# Mutating a minibinder against a DUF3037 domain-containing protein

The target is a DUF3037 domain-containing protein from Betaproteobacteria.

Target sequence: MKEFACQYALLRFRPFAETGEFANVGVVLLAGEAGFFGFRLLKRYGRLTQFFYPFDREVYLNGRELFKEELQRFAGELRRDALDGGRAAPNLLLASKHFADLVRSRDAMFHFDQQRLVLANDPATKLDALYDHYCERNFMSREY

Starting binder sequence: GDAVINRMNEAEMEAALVEEQGERDKAAAAVGEEDPDVQEVKEFLEPGQGQLAMLKQLKADGADQAKKDFAKKIIKLALIEIIRIHEEIKAAQ

Co-folded model of the target and the binder:
């Protein structure tokens, strides 16, 4: 059974820098050898209101929509430029570089965690499993 | 086609990355830190999300051979590109 190396990163939401508390609100995943890039974003904000006070739903929803649009544009460009070259094999270095640029950490309310590697037979299924694990079951954590 | 780089083991790759960090610093002094080529090399060498960070993950986590092989492939591709960029900067001097 063939396994693909998958680079992935968690999207974190940290509305109050002083507390260090964050929620995992998305996952991005690149499996360059499989020609795959995908992402999942948390749609429901109800759990966020249980952990963050005061919670401004417009800040969260607007930020998420901006990230969704950015990720959609990124995915299109990545597929065109590196992953779907017609008869050519995927350009692994270019794909990895674009992914690193996307997830490069910065001090912002929405930011990515450091990327990690995982192996998977089916990158799309792995993306869903990572989303379930981090964004549904292990939703909250604290940076110290 | 860089056969020397393709035959490198992990220690040789790490040493080459350290050497290329020094070459990046020299290039930045010669053409400026904001030069697009200098910045591209900086991004490859970035400790958090770059190729060096991937190599460190392999050492720390005891990743299986398939993860190590993938990380080595990406690092070698990056080394080839970094060296090419540095040689182009030197040739323009």

All structures and binding outcomes described here are computed predictions, and none has been measured experimentally.

1. The starting binder is the first template, meaning the best design so far. F70->P replaces a helix 4 phenylalanine that rests against target A5, Q7, E33 and L117. The predicted effect on binding is strongly detrimental. The binder can no longer be placed reliably on the target, probably because proline both removes a broad aromatic contact and disrupts the helix. F70 stays.

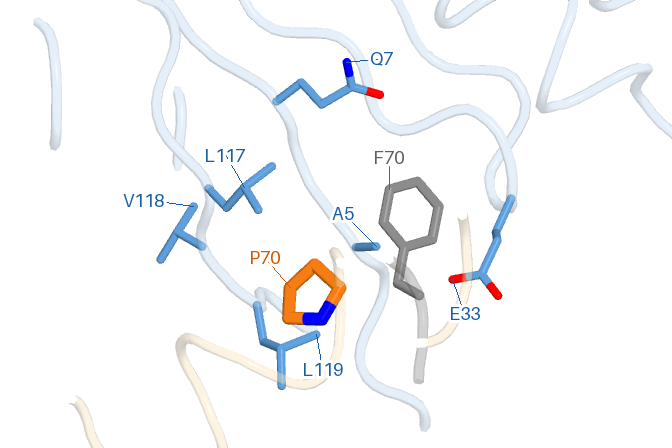
F70->P is shown with the old side chain in gray, the new one in orange, and target A5, Q7, E33, L117, V118 and L119 in blue. The close-ups each come from a single predicted structure, whose polar contacts are dashed; the text follows the consensus of the predictions, so the two can differ.

2. E40->P changes a helix 3 glutamate that lies against target K97. In the template, this mutation seems highly unfavorable to predicted binding, and it is set aside. No dependable binding mode emerges. Proline lacks the amide hydrogen used in helical hydrogen bonds, so it may distort helix 3.

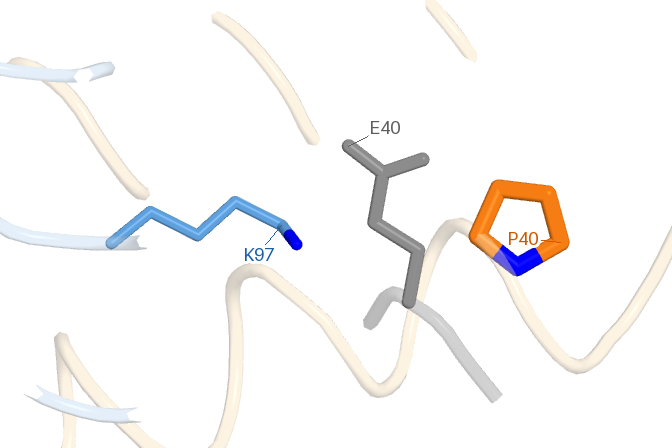
E40->P is overlaid on the template's pose beside target K97.

3. K67->W replaces a helix 4 lysine that contacts target strand residues V118 and L119. Grafting it onto the template greatly loosens the modelled grip, so K67 is retained. The variant's position on the target is uncertain. Tryptophan, the largest side chain, may be too bulky to fit against this strand.

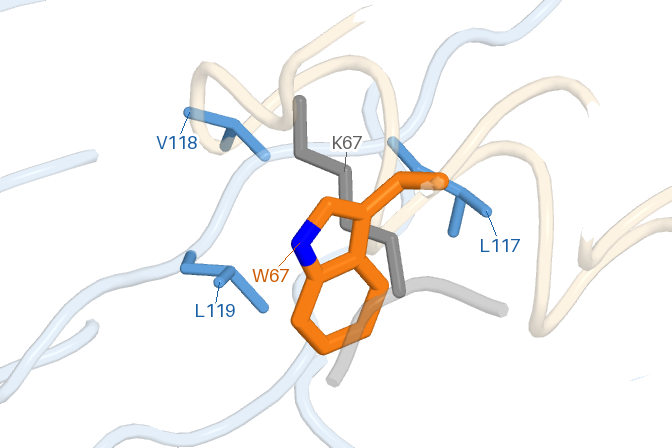
K67->W is overlaid on the template's pose with target L117, V118 and L119.

4. D64->P alters a loop aspartate that only grazes target L119. The mutation leaves predicted binding about where it was and is not adopted. P64 has no lasting target contact, and the binder shifts. Binder E43 and P47 now lean on target K97 in place of binder E40. Binder E46 leaves target R104 and replaces binder E43 near the like-charged target D101. These changes may roughly cancel.

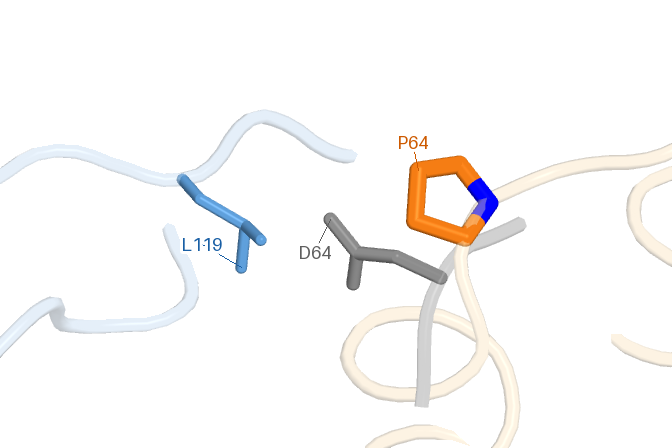
D64->P is shown near target L119.

5. F70->K returns to the helix 4 ring that contacts target A5, Q7, E33 and L117. The computed effect on binding is severely detrimental, and F70 is kept. No reliable complex is predicted. Since lysine suits helices, this result and the proline result together suggest that the ring's nonpolar packing itself matters.

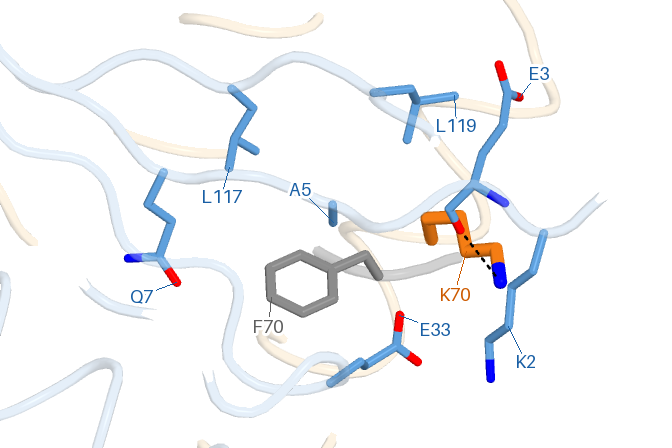
F70->K is shown among target residues including A5, Q7, E33 and L117.

6. Q57->W enlarges a helix 3 glutamine that lightly brushes target Q115 and R116. In the template, it appears very unfavorable to modelled binding and is dropped. The binder has no well-defined placement. A position at the margin of the interface may still lack room for a rigid double ring.

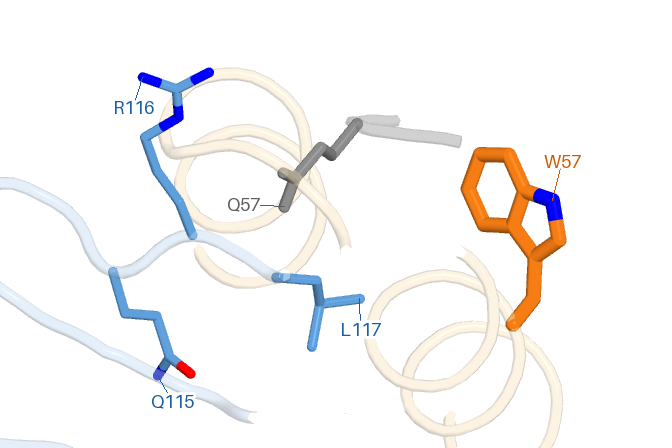
Q57->W is overlaid on the template's pose with target Q115, R116 and L117.

7. D64->L puts a branched hydrophobic residue in place of the loop aspartate that skims target L119. Adding it to the template is predicted to weaken the grip sharply, so it is not kept. No trustworthy pose results. Aspartate and proline both suit turns, and leucine may support the loop's shape less well.

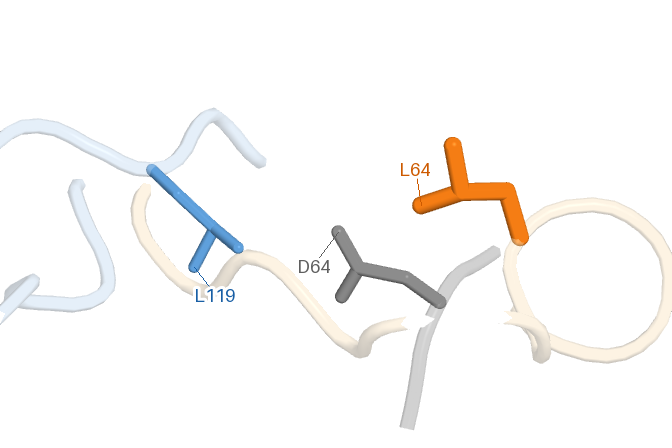
D64->L is overlaid on the template's pose next to target L119.

8. D64->M gives the same loop position, at the fringe of target L119, a flexible nonpolar chain. It shifts predicted binding unfavorably, though less than leucine does, and D64 remains. The docking is again uncertain. Taken together, the substitutions here suggest that loop geometry matters more than added hydrophobic surface.

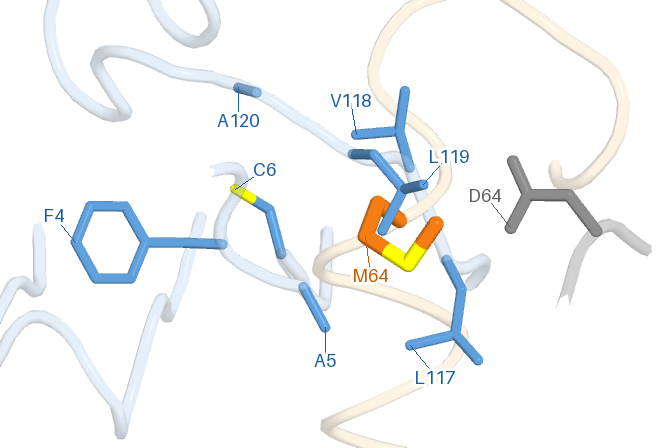
D64->M is overlaid on the template's pose near target residues including A5, L117, V118 and L119.

9. P47->H replaces a helix 3 proline that has no consistent target contact. The predicted effect on binding is strongly favorable, and this variant becomes the template. H47 nestles against target S96 and K97, hydrogen bonding to S96 and to the K97 backbone. As the pose shifts, binder E43, M54 and K73 gain packing against target K97, Q115 and L92, respectively. Binder E40 and E46 lose their packing against target K97 and R104, and binder G48 loses its backbone hydrogen bond to target Q114. Histidine probably helps by combining a flat ring with polar nitrogens, and removing proline may also steady the helix.

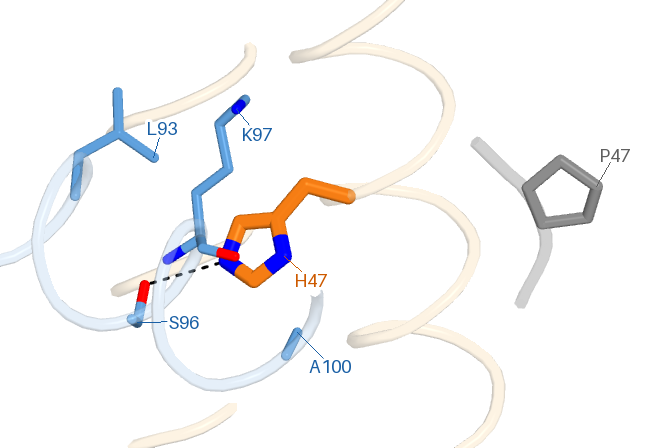
P47->H is shown with target L93, S96, K97 and A100, with the earlier binder overlaid on the new pose.

10. L58->Q makes a helix 3 leucine polar where it has only a glancing contact with target L117. In the new template, it seems unfavorable to predicted binding, and L58 stays. Q58 still grazes target L117, but binder M54 loses its packing against that residue. Leucine may therefore act indirectly, by holding M54 in position.

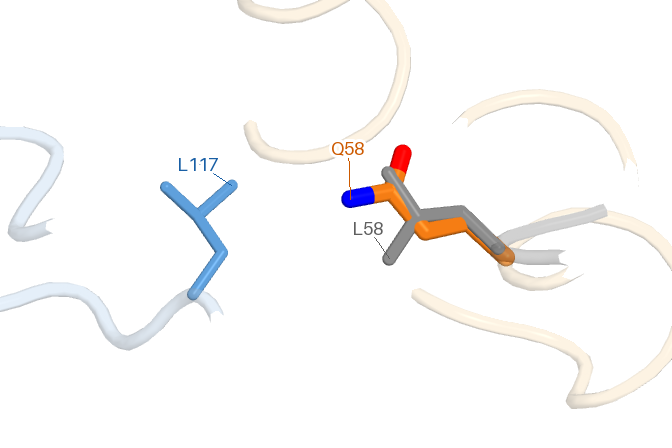
L58->Q is shown beside target L117.

11. F44->K replaces a helix 3 ring that lies across target L93 and K97. Grafting it onto the template greatly loosens the predicted grip, so it is discarded. K44 keeps only a faint contact with target L93. Lost hydrophobic packing is the likely cause, and a positive charge near target K97 may add to the cost.

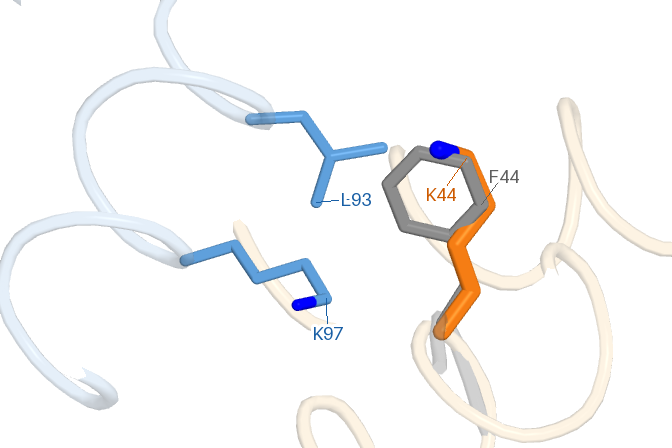
F44->K is shown with target L93 and K97.

12. I74->H changes a helix 4 isoleucine that sits against target L92. It shifts computed binding very unfavorably and is not carried forward. The complex can no longer be modelled with confidence. A polar ring is probably a poor match, in shape and chemistry, for a spot filled by a compact aliphatic side chain.

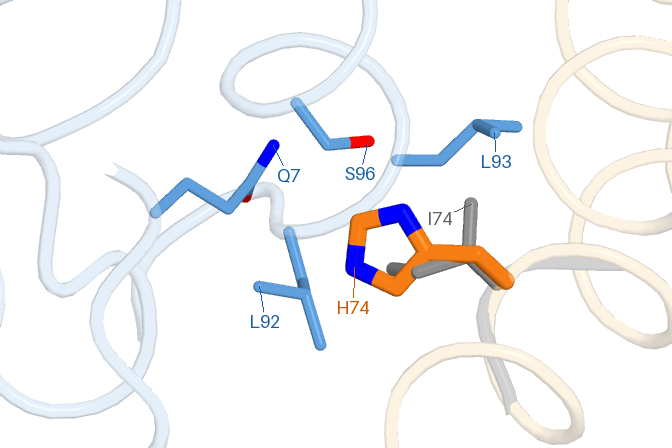
I74->H is overlaid on the template's pose with target Q7, L92, L93 and S96.

13. I74->F exchanges the same isoleucine, next to target L92, for a larger nonpolar residue. The predicted effect is strongly detrimental, and I74 is retained. F74 reaches target L92, L93 and S96, and binder L77 gains target A89. However, binder H47 loses its hydrogen bond to the target K97 backbone, and binder K73 leaves target L92. A ring here may displace its neighbors, so touching more of the target need not help.

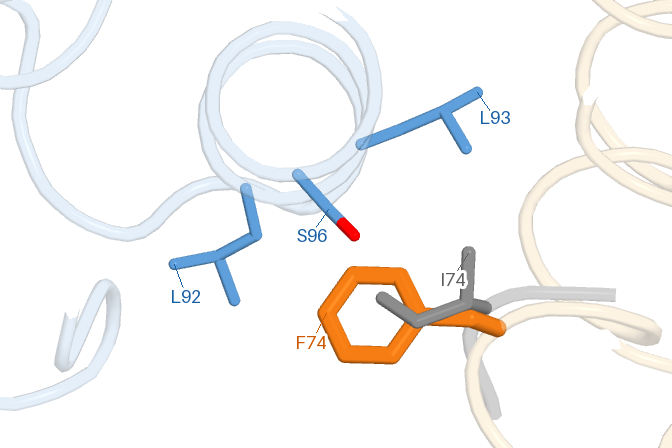
I74->F is shown with target L92, L93 and S96.

14. E34->D shortens an acidic binder loop residue that makes no persistent contact with the target. It seems inconsequential for predicted binding, and the template stands. D34 also stays clear of the target, which probably explains why this charge-preserving swap matters so little.

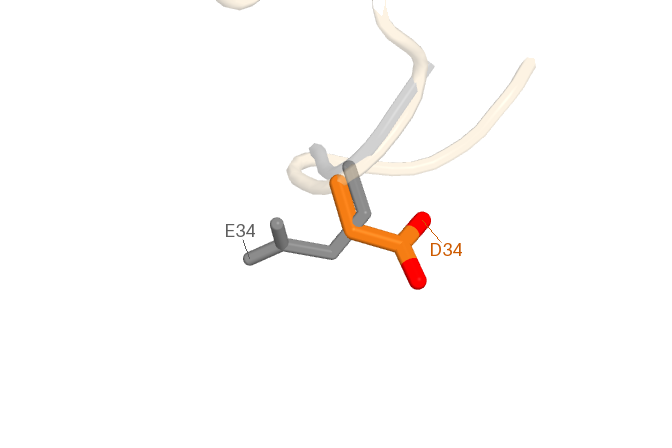
E34->D is shown with no target residue near enough to draw.

15. K67->V replaces the helix 4 lysine, which in this template contacts target L117 and L119 and hydrogen bonds to the L117 backbone. Grafting it in leaves the modelled grip essentially unchanged, and K67 stays. V67 rests against target L117, V118 and L119, while binder F70 gains contact with target E33. The added packing may offset the lost hydrogen bond.

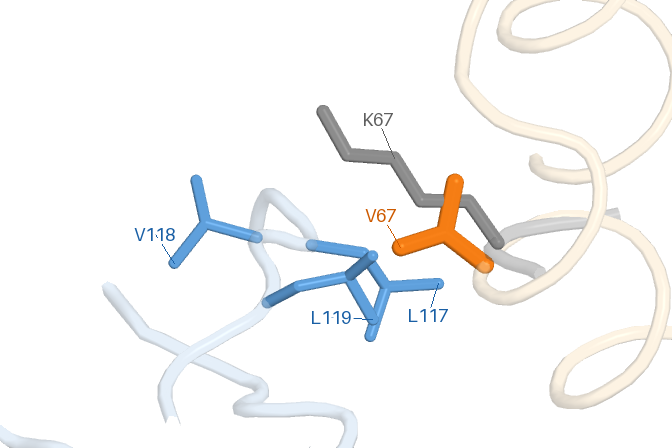
K67->V is shown against target L117, V118 and L119.

16. K67->F puts an aromatic ring in place of that lysine, with its contacts to target L117 and L119 and its bond to the L117 backbone. Predicted binding remains about where it was, so the template is unchanged. Like valine, F67 covers target L117, V118 and L119, apparently trading the hydrogen bond for nonpolar contact. Tryptophan may exceed the available room, though it was tried before H47 was present, so the comparison is imperfect.

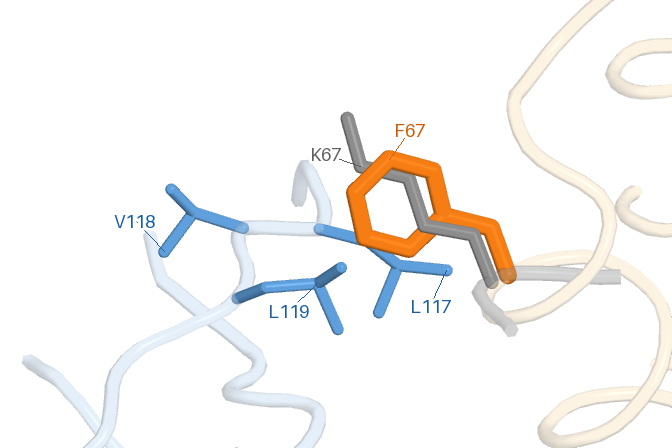
K67->F is shown against target L117, V118 and L119.

17. Q51->M swaps a helix 3 glutamine with no stable target contact for a nonpolar residue of similar length. It shifts predicted binding favorably, and the variant becomes the template. M51 only brushes target S96, so the contacts do not explain the gain. Methionine may stabilize the helix or be easier to shield from water.

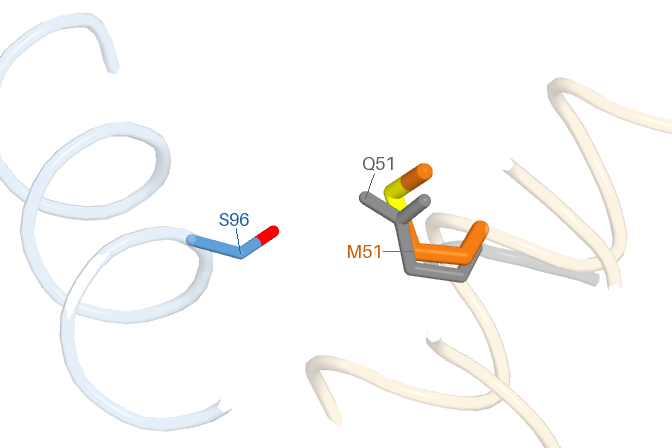
Q51->M is shown near target S96.

The best design overall carries P47->H/Q51->M. It is predicted to bind far better than the starting binder, and its interface is modelled with confidence.

Final binder sequence: GDAVINRMNEAEMEAALVEEQGERDKAAAAVGEEDPDVQEVKEFLEHGQGMLAMLKQLKADGADQAKKDFAKKIIKLALIEIIRIHEEIKAAQ

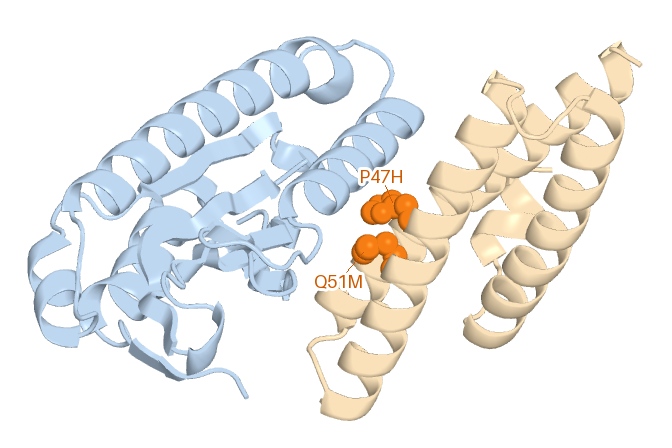
The final complex is shown with the target in pale blue, the binder in pale orange, and the side chains changed by P47->H/Q51->M as orange spheres.

Against this target, the predictions favor a binder whose helices 3 and 4 cover two patches: the target helix bearing L92, L93, S96 and K97, and the target strand from L117 to L119. At the helical patch, they favor binder H47 for packing and hydrogen bonds, an aromatic F44, and a compact aliphatic I74. Methionine is preferred to glutamine at binder position 51, for reasons that remain unclear.

At the strand patch, they favor the ring of binder F70, which also reaches target A5, Q7 and L92, and a nonpolar binder L58 that appears to support its neighbor M54. Binder position 67 accepts lysine, valine or phenylalanine. In the final model, binder E43 and K73 add salt bridges to target K97 and E33, respectively, although neither binder residue was mutated.

Within the binder, the predictions disfavor proline at helical positions 40, 47 and 70, lysine in place of F44 or F70, and histidine or phenylalanine at 74. They also disfavor glutamine at 58 and, at least in the starting design, tryptophan at 57 or 67 and leucine or methionine at loop position 64.